Engineer: The target is Tram-like protein, from an unclassified Campylobacter.
Target sequence: MNTLNKGINMLNFTNMNYIDLKAFTKKKTIFCALNSNAFCMSYEGKNRFLQKDGLALLSLQEELYKTFNLKQKLRYFFIKNALCSKAKTILEEKGFICSYVI
Starting nanobody, numbered straight along the chain: QVQLQESGGGLVQAGGSLRLSCAASGSGILFSTLGWYRQAPGKLRELVAAIDFLGETKYADSVKGRFTISRDNAKNTVYLQMNSLKAEDTAVYYCNAERNVNGKTYNYWGQGTQVTVSS

Computed backbone of the complex, before any changes:
Amino acid sequence: MNTLNKGINMLNFTNMNYIDLKAFTKKKTIFCALNSNAFCMSYEGKNRFLQKDGLALLSLQEELYKTFNLKQKLRYFFIKNALCSKAKTILEEKGFICSYVI
Amino acid sequence: QVQLQESGGGLVQAGGSLRLSCAASGSGILFSTLGWYRQAPGKLRELVAAIDFLGETKYADSVKGRFTISRDNAKNTVYLQMNSLKAEDTAVYYCNAERNVNGKTYNYWGQGTQVTVSS
């Protein structure tokens, strides 16, 4: 995997810090990490990620931004398994960059 | 908790090749930096190679052009392809995951796998 082939600026992802999501969601398949440049979320579950999951993810992202006074303008969503086209659409309409982790 | 399991070490003749694998178990390591370190008898543990979740790599000067690190994020596995092996590559090789949580750095280590390069 050559970083030049991804179209992603690698400087955006140095020193990522995880946020403990226990107080915000009971889901164990959702993770969040950030640095000064980028806010990243991942879904690492096996089930297809549906439109309702996308709406829940957006609500969680808004709650985290408010709670922690986050300012990152670059927002990424990474997923291992199937991403429903409706879910992808709503995330991208709200400014997420969606990518598979392969 | 992150657990790391190395495999692929062994005895190899100088000029030969080995491929090390490290399977990570546990949750929430996608955004971690993964790497390989090595320690020869009487020496300090040193970085061999590191790779972030998007594939950006860093290598020790002594292995550039001979070793290649890669990762498979779907399998939570990191690899080290070691070519053109030399006697000075003999060491215990350790898999590492560096995970930052709220500004605090956590390092997870495997138990190590021996690589021995004979002349």
């Amino acid at each position: 995997m050559n970083t030049l082939n991804k179209g992603i600026n690698m400087l955006n992802f140095t020193n990522m810090n995880y946020i403990d999501l226990k107080a915000f969601t009971k889901k164990k398949t959702i993770f969040c990490a950030l640095n000064s440049n980028a806010f990243c979320m991942s879904y690492e579950g096996k089930n297809r990620f549906l439109q309702k999951d996308g709406l829940a993810l957006l609500s969680l992202q808004e709650e985290l931004y408010k709670t922690f006074n986050l300012k990152q303008k670059l927002r990424y969503f990474f997923i291992k398994n199937a991403l429903c086209s409706k879910a992808k659409t709503i995330l991208e309409e709200k400014g997420f960059i969606c990518s598979y982790v392969i | 908790q992150v657990q790391l399991q190395e495999s692929g070490g062994g005895l190899v003749q100088a000029g030969g090749s080995l491929r090390l694998s490290c399977a990570a178990s546990g949750s929430g390591i996608l955004f971690s930096t993964l790497g390989w370190y090595r320690q020869a008898p009487g020496k300090l543990r040193e970085l061999v190679a590191a790779i972030d979740f998007l594939g950006e790599t860093k290598y020790a000067d002594s292995v550039k052009g001979r070793f290649t690190i890669s990762r498979d994020n779907a399998k939570n596995t990191v690899y080290l392809q070691m070519n053109s092996l030399k006697a000075e590559d003999t060491a215990v090789y350790y898999c590492n995951a560096e995970r930052n949580v709220n500004g605090k750095t956590y390092n997870y280590w495997g138990q190590g796998t021996q690589v021995t390069v004979s002349s």
Structures and outcomes alike are computed, not measured: the binding labels come from scoring the interfaces of predicted structures. What does the mutant Leu30Arg + Arg99Val do, in CDR1 and CDR3?

Analyst: It is predicted to bind far worse, so the start remains the running best. There, the binder's Leu30 rests against the target's Val101 and its backbone hydrogen-bonds to Tyr18, while Arg99 lies against Tyr18. The model finds no dependable placement for the mutant. One plausible reason is that arginine brings charge to a greasy contact, but the two mutations are not separated.

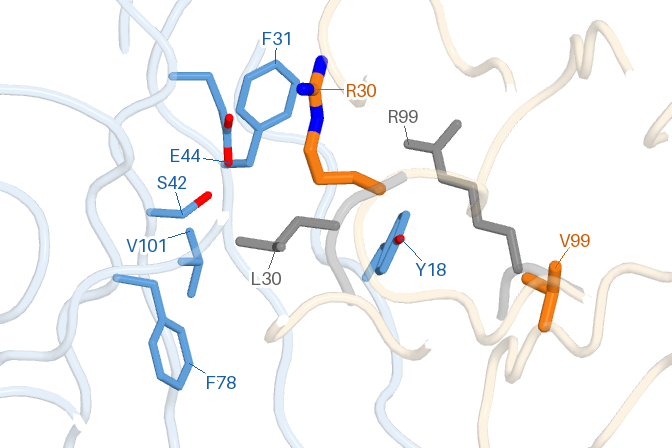
Leu30Arg + Arg99Val, with the old side chains in gray, the new ones in orange and target residues including Tyr18, Phe78 and Val101 in blue. Only one of the repeated predictions is pictured each time, with dashes for its possible hydrogen bonds; the text follows the consensus of the predictions, so the two can differ.

Engineer: And Phe31Ile + Glu56His + Arg99Val, spanning all three CDRs?

Analyst: A large predicted loss; nothing is carried forward. In the running best, Phe31 reaches the target's Tyr18, Ala33, Cys40, Ser42 and Phe78, and Glu56 sits against Met10. The mutant's own contacts cannot be read reliably. Isoleucine is greasy but lacks an aromatic ring, which may matter in this pocket.

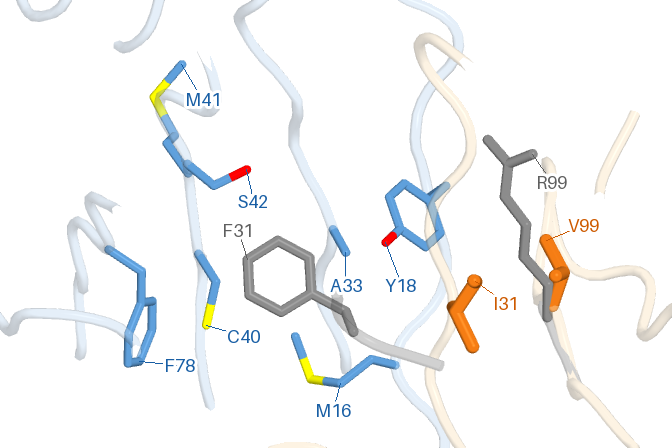
Phe31Ile and Arg99Val, laid onto the earlier design's pose, with target residues including Tyr18, Cys40 and Phe78.

Engineer: Next is Leu54Phe + Glu56Leu, both in CDR2.

Analyst: The modelled interface improves, and both mutations join the running best. Leu54 touched the target's Phe13 and Phe78; Phe54 touches Phe13 and Met16. Glu56 leaned on Met10, whereas Leu56 only grazes Met10, Leu11 and Thr14. Replacing a charge with a greasy side chain probably suits these surroundings, though the pair is untested apart.

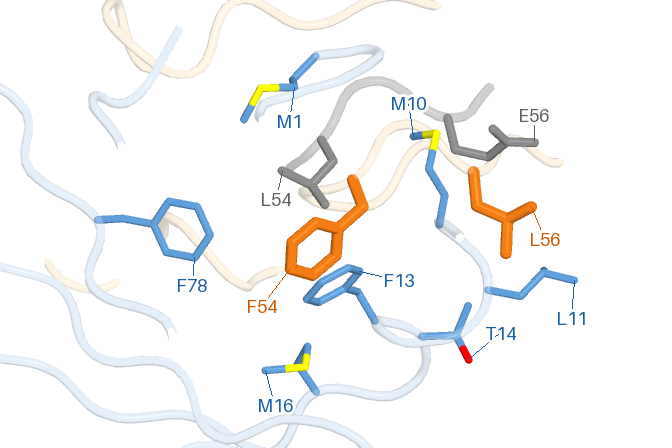
Leu54Phe + Glu56Leu, with target residues including Met10, Phe13, Met16 and Phe78.

Engineer: What about Gly28Ser + Phe31Ser + Asp52Thr + Gly103Glu?

Analyst: This is a far poorer predicted binder, and the running best stands. Before the change, the backbones of Gly28 and Gly103 hydrogen-bond to the target, Gly28 to Tyr18 and Glu44, Gly103 to Asn17. Phe31 fills its pocket, and Asp52 lightly meets Phe13 and Thr14. The mutant's placement is too uncertain to compare. Small, polar Ser31 would be expected to fill a greasy pocket poorly, but four changes came together.

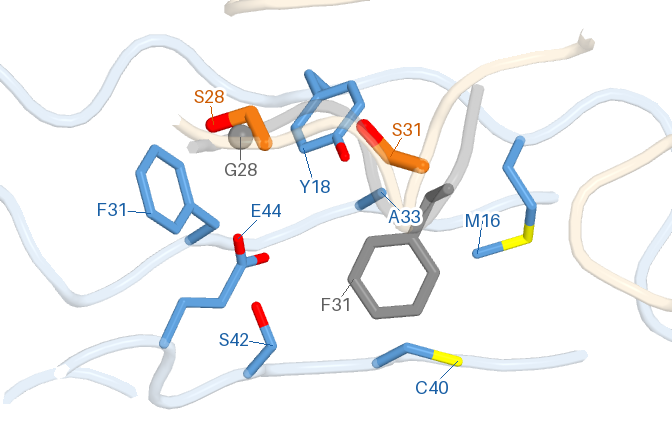
Phe31Ser and Gly28Ser, laid onto the earlier design's pose, with target residues including Tyr18, Cys40 and Glu44.

Engineer: Then Ser27Arg + Asp52Asn + Arg99Lys, one in each CDR?

Analyst: A predicted gain, so all three are carried forward. Ser27 touched only the target's Phe31; Arg27 also meets Thr29 and Glu44, and its side chain hydrogen-bonds to Glu44's backbone. Lys99 keeps the contact with Tyr18, and Asn52 still grazes Phe13. Arginine's extra length and positive charge near Glu44 may help, but its share of the gain is not isolated.

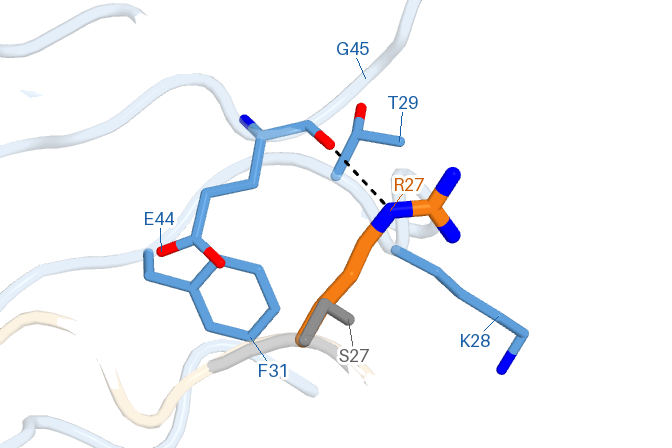
Ser27Arg, with target residues including Thr29, Phe31 and Glu44.

Engineer: How does Ile29Glu + Leu30Tyr + Phe54Tyr + Asn100Thr fare?

Analyst: The modelled interaction gets far weaker, leaving the running best unchanged. Glu29 has no lasting target contact, and Arg27 loses its contacts with Thr29, Phe31 and Glu44. Tyr30 gives up Val101 for Tyr18 and Phe31. Tyr54 keeps Phe78 but loses Phe13, and Thr100 keeps Asn17 without the backbone pairing to Tyr18. Glu29 may be repelled by the nearby, like-charged Glu44.

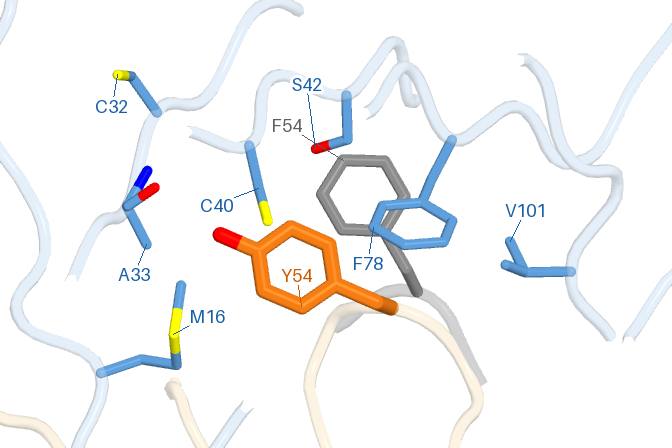
Phe54Tyr, with the old binder laid onto the new pose and target residues including Cys40, Phe78 and Val101.

Engineer: Is Ser32Asn + Asn52Glu + Phe53Trp + Asn100Ser any different?

Analyst: It is predicted to bind far worse and is set aside. In the running best, Phe53 lies against the target's Phe78 and Val101, while Asn100 touches Asn17 and pairs backbone to backbone with Tyr18. Ser32 and Asn52 make only light contacts. The model offers no trustworthy new interface. Tryptophan's extra bulk may fit poorly beside Phe78, but this is not tested alone.

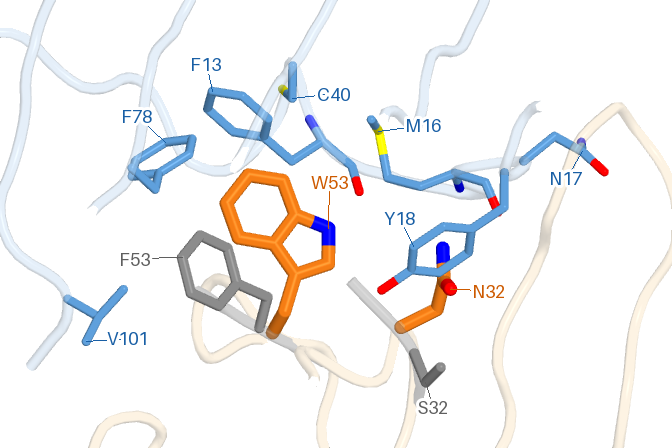
Phe53Trp and Ser32Asn, laid onto the earlier design's pose, with target residues including Tyr18, Phe78 and Val101.

Engineer: Now Ser32Asp + Phe53Asp + Asn100Glu + Gly103Arg.

Analyst: Another large predicted loss, with no change to the running best. The contacts at stake are Phe53 with the target's Phe78 and Val101, Asn100 with Asn17 and Tyr18, and Gly103's backbone bond to Asn17. Their replacements cannot be placed with confidence. Putting a negative charge at position 53, among greasy target residues, is a likely contributor.

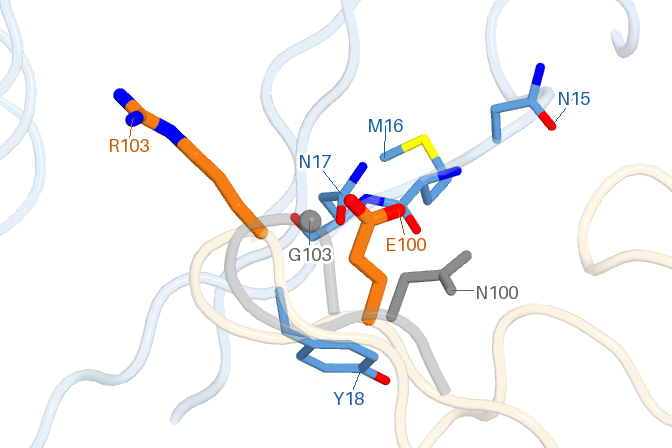
Asn100Glu and Gly103Arg, laid onto the earlier design's pose, with target residues Asn15, Met16, Asn17 and Tyr18.

Engineer: What does Ser32Leu + Asn52Asp + Val101Leu do?

Analyst: The modelled interface deteriorates, plainly but not drastically, so the running best stays. Leu101 keeps the target's Tyr18 and adds Asp20 and a backbone bond to Asn17. Leu32 and Asp52 still make only light contacts. Arg27, however, loses Thr29 and Glu44, including its bond to Glu44's backbone. That lost polar contact may outweigh what Leu101 adds.

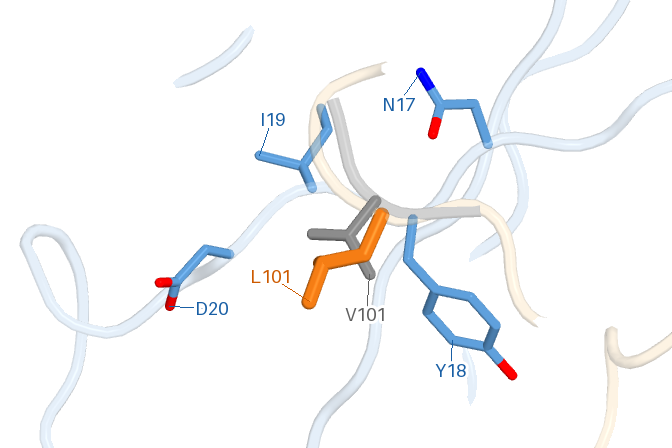
Val101Leu, with target residues Asn17, Tyr18, Ile19 and Asp20.

Engineer: And Arg27Ser + Thr57Ala + Val101Tyr?

Analyst: A far poorer predicted binder; none of it is kept. Arg27 had been holding the target's Thr29, Phe31 and Glu44, and Val101 was touching Tyr18. Thr57 had no steady contact. The mutant's position is unresolved. Serine is probably too short to replace arginine's reach, although Tyr101 could equally be responsible.

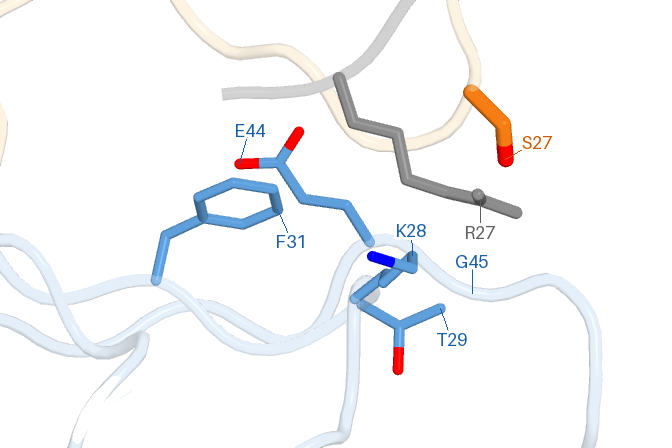
Arg27Ser, laid onto the earlier design's pose, with target residues including Thr29, Phe31 and Glu44.

Engineer: Does Ser32Leu + Asn52Asp behave differently without a change at position 101?

Analyst: It is still predicted to bind worse, and the running best holds. Leu32 grazes the target's Tyr18, and Asp52 grazes Phe13 and Thr14. Phe54 gains Met16 and framework Ala74 gains Ile102, but Arg27 again loses Thr29 and Glu44. The loss therefore does not depend on Leu101; weaker polar anchoring by Arg27 may explain it.

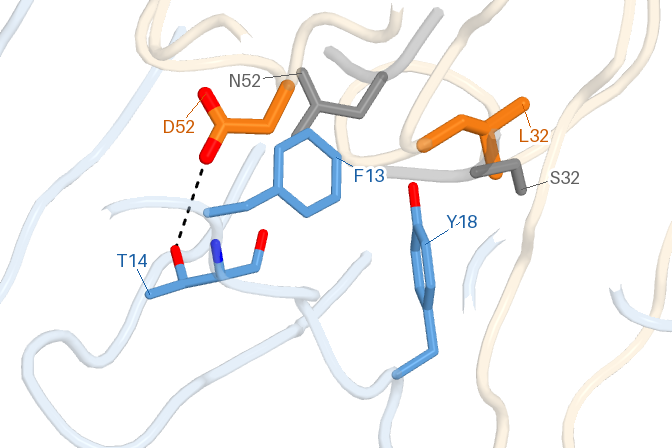
Asn52Asp + Ser32Leu, with target residues Phe13, Thr14 and Tyr18.

Engineer: Suppose Glu98Gln joins the earlier trio, giving Ser32Leu + Asn52Asp + Glu98Gln + Val101Leu.

Analyst: Now the modelled interaction gets stronger, and all four become part of the running best. Glu98 had no steady contact; Gln98 hydrogen-bonds to the target's Asn15, as does Thr33. Leu32 settles against Tyr18, Leu101 meets Tyr18 and Asp20, and Asp52 bonds to Thr14's backbone. Arg27 leaves Glu44 but bonds to Lys28's backbone. Since the same trio without Glu98Gln was worse, Gln98 makes the difference in this setting, perhaps because a neutral amide suits Asn15 better than a charged acid.

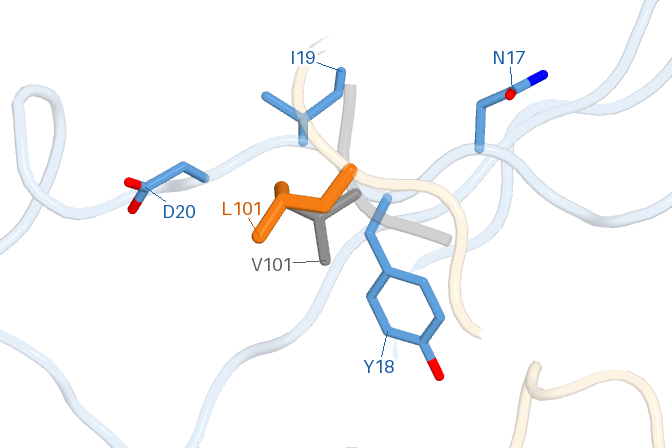
Val101Leu, as part of the four-mutation mutant, with target residues Asn17, Tyr18, Ile19 and Asp20.

Engineer: From there, Ile29Leu + Phe31Gly + Leu32Tyr + Asn100Asp?

Analyst: It is predicted to bind far worse and is dropped. Phe31 in the running best contacts the target's Met16, Tyr18, Ala33, Cys40, Met41, Ser42 and Phe78. Asn100 meets Asn15 and Asn17, with a hydrogen bond to the latter. No reliable mutant interface emerges. Glycine has no side chain to fill the pocket, a likely but unisolated cause.

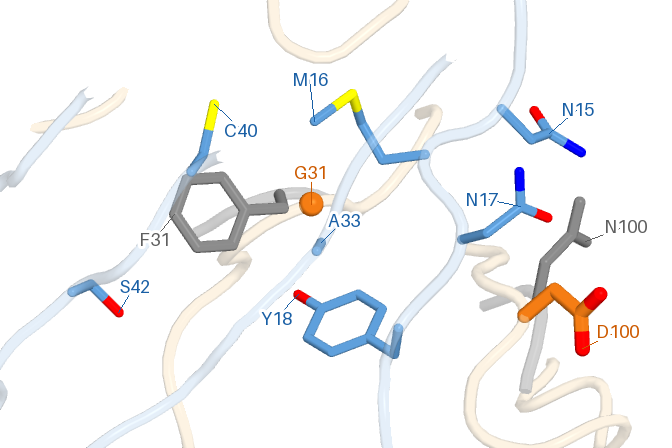
Phe31Gly and Asn100Asp, laid onto the earlier design's pose, with target residues including Asn17, Tyr18 and Cys40.

Engineer: Are gentler swaps tolerated: Leu32Phe + Ile51Val + Phe53Leu?

Analyst: Not here: the mutant is a poorer predicted binder, and the running best remains. Phe32 keeps the target's Tyr18 and Leu53 keeps Phe78, but Val51 loses a light touch on Phe13. Nearby, Ala50 loses Phe13, Phe54 loses Met16, and Asp52 loses its bond to Thr14's backbone. Leucine's lack of an aromatic ring at position 53 may loosen CDR2, though the changes are not separated.

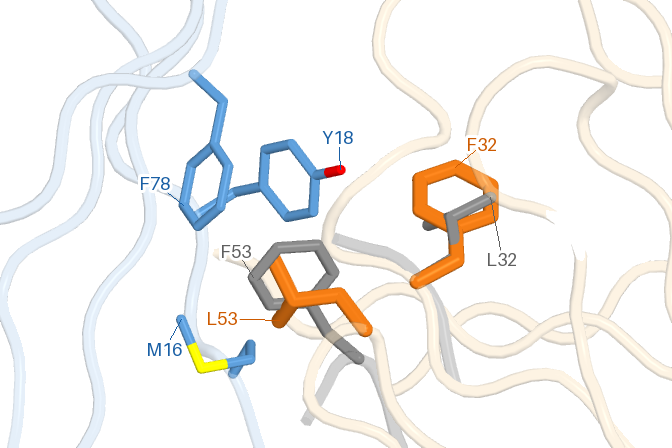
Phe53Leu and Leu32Phe, with target residues Met16, Tyr18 and Phe78.

Engineer: Try Ala50Ser + Phe53His + Leu101Ile.

Analyst: The modelled interface deteriorates greatly, so nothing carries over. The binder shifts on the target. Ser50 loses Phe13, His53 swaps Phe78 for a faint touch on Val101, and Ile101 loses Tyr18 and Asp20 but gains a backbone bond to Asn17. Leu32 also leaves Tyr18. More polar side chains at 50 and 53 probably suit this greasy patch less well.

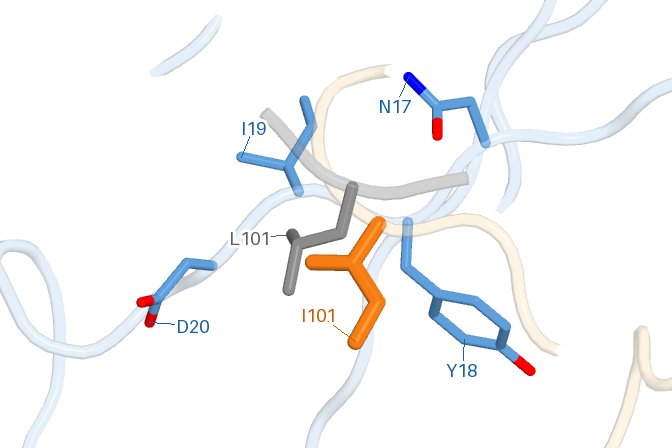
Leu101Ile, with target residues Asn17, Tyr18, Ile19 and Asp20.

Engineer: Next, Ile29Val + Leu30Ile + Leu32Val + Asn100Gly?

Analyst: A predicted loss of ordinary size; the running best is unchanged. Ile30 trades the target's Phe78 and Val101 for Glu44, Lys80 and a backbone bond to Tyr18. Val32 only skims Tyr18. Gly100 retains the backbone pairing with Tyr18 but loses Asn15 and Asn17. Without a side chain, glycine cannot replace asparagine's polar contacts, which may be part of the loss.

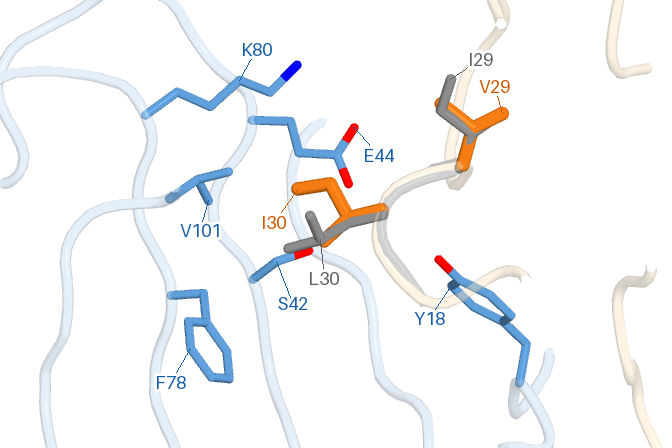
Leu30Ile and Ile29Val, with target residues including Tyr18, Glu44, Phe78 and Val101.

Engineer: Could a larger ring help, in Leu30Phe + Leu56Ile + Asn100His + Leu101Val?

Analyst: The mutant is predicted to bind worse, and the running best stays. Phe30 actually gains contacts, with the target's Ser42, Glu44 and Lys80. Elsewhere, Ile56 loses Leu11 and Asn12, His100 loses Asn15 and its side-chain bond to Asn17, and Val101 loses Asp20. The binder also shifts, costing Leu32 its contact with Tyr18. Valine's shorter side chain may explain the lost reach at 101, but not the whole result.

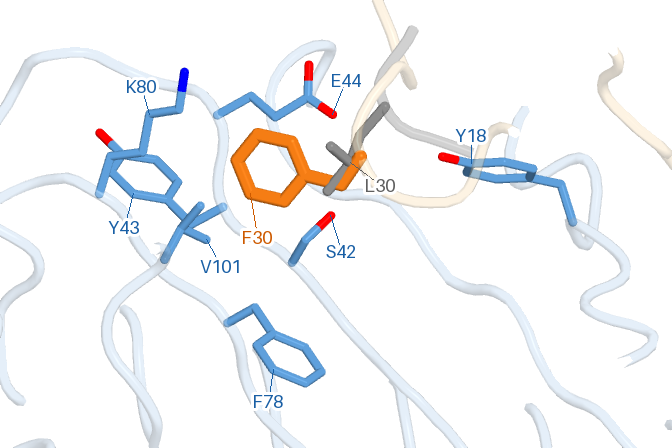
Leu30Phe, with target residues including Tyr18, Glu44, Phe78, Lys80 and Val101.

Engineer: And Arg27Leu + Asp52Met?

Analyst: It is predicted to bind far worse and is not adopted. Leu27 keeps the target's Phe31 but loses the hydrogen bond to Lys28's backbone. Met52 touches Thr14 but loses Phe13 and the bond to Thr14's backbone. Both replacements are nonpolar, so neither side chain can restore those bonds, a likely reason for the drop.

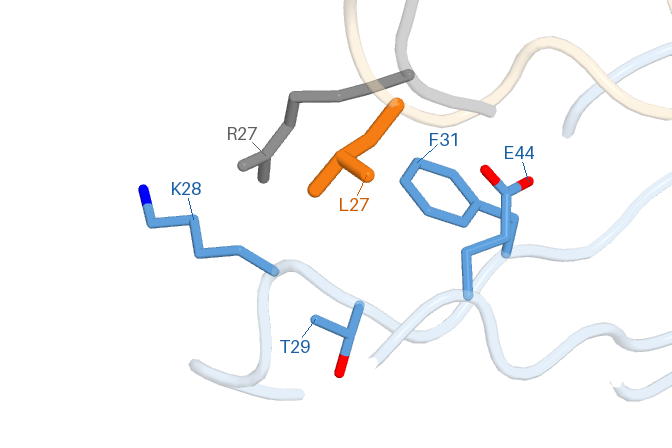
Arg27Leu, with target residues Lys28, Thr29, Phe31 and Glu44.

Engineer: Which design stands at the end?

Analyst: The mutant that introduced Gln98 is the overall best, and it is predicted to bind far better than the start. It carries Ser27Arg, Ser32Leu, Leu54Phe, Glu56Leu, Glu98Gln, Arg99Lys and Val101Leu; position 52 is aspartate again.
Final sequence: QVQLQESGGGLVQAGGSLRLSCAASGRGILFLTLGWYRQAPGKLRELVAAIDFFGLTKYADSVKGRFTISRDNAKNTVYLQMNSLKAEDTAVYYCNAQKNLNGKTYNYWGQGTQVTVSS

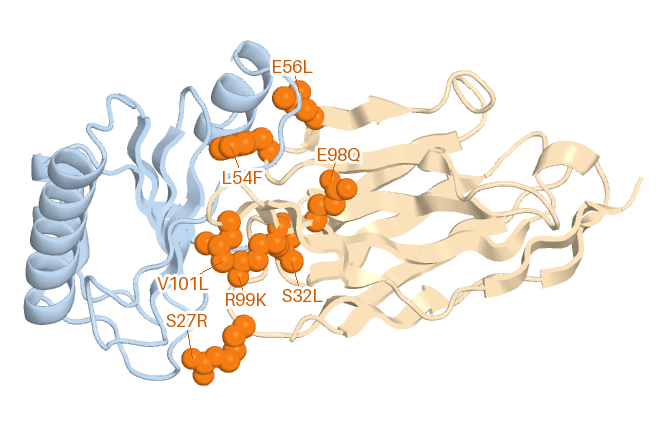
The whole final complex, with the target in pale blue, the binder in pale orange and the side chains that differ from the start as orange spheres.

Engineer: What does this target want from a binder?

Analyst: The predictions favor a greasy core with polar contacts around it. Phe31 is central: isoleucine, serine and glycine there all came with large losses, though never alone. Phe53 and Phe54 favor aromatic, nonpolar side chains, but tryptophan at 53 and tyrosine at 54 appeared in much weaker mutants, so more bulk or polarity is no safe bet. Leucine looks suitable at 30, 32, 56 and 101, with its benefit at 32 and 101 depending on the surrounding changes.

Around that core, Arg27 can reach the target's backbone, and Gln98, the best-isolated gain, meets Asn15. Asn100 is worth keeping for its contacts with Asn15, Asn17 and Tyr18; every replacement accompanied a loss. Asp52 can bond to Thr14's backbone, but its value depends on context, since asparagine also appeared in an improved design. Lysine or arginine at 99 can touch Tyr18.

The predictions advise against charge at positions 30 and 53, and urge caution with charged replacements for Gly103. Most of these lessons come from combined mutations, so they are leads rather than settled rules.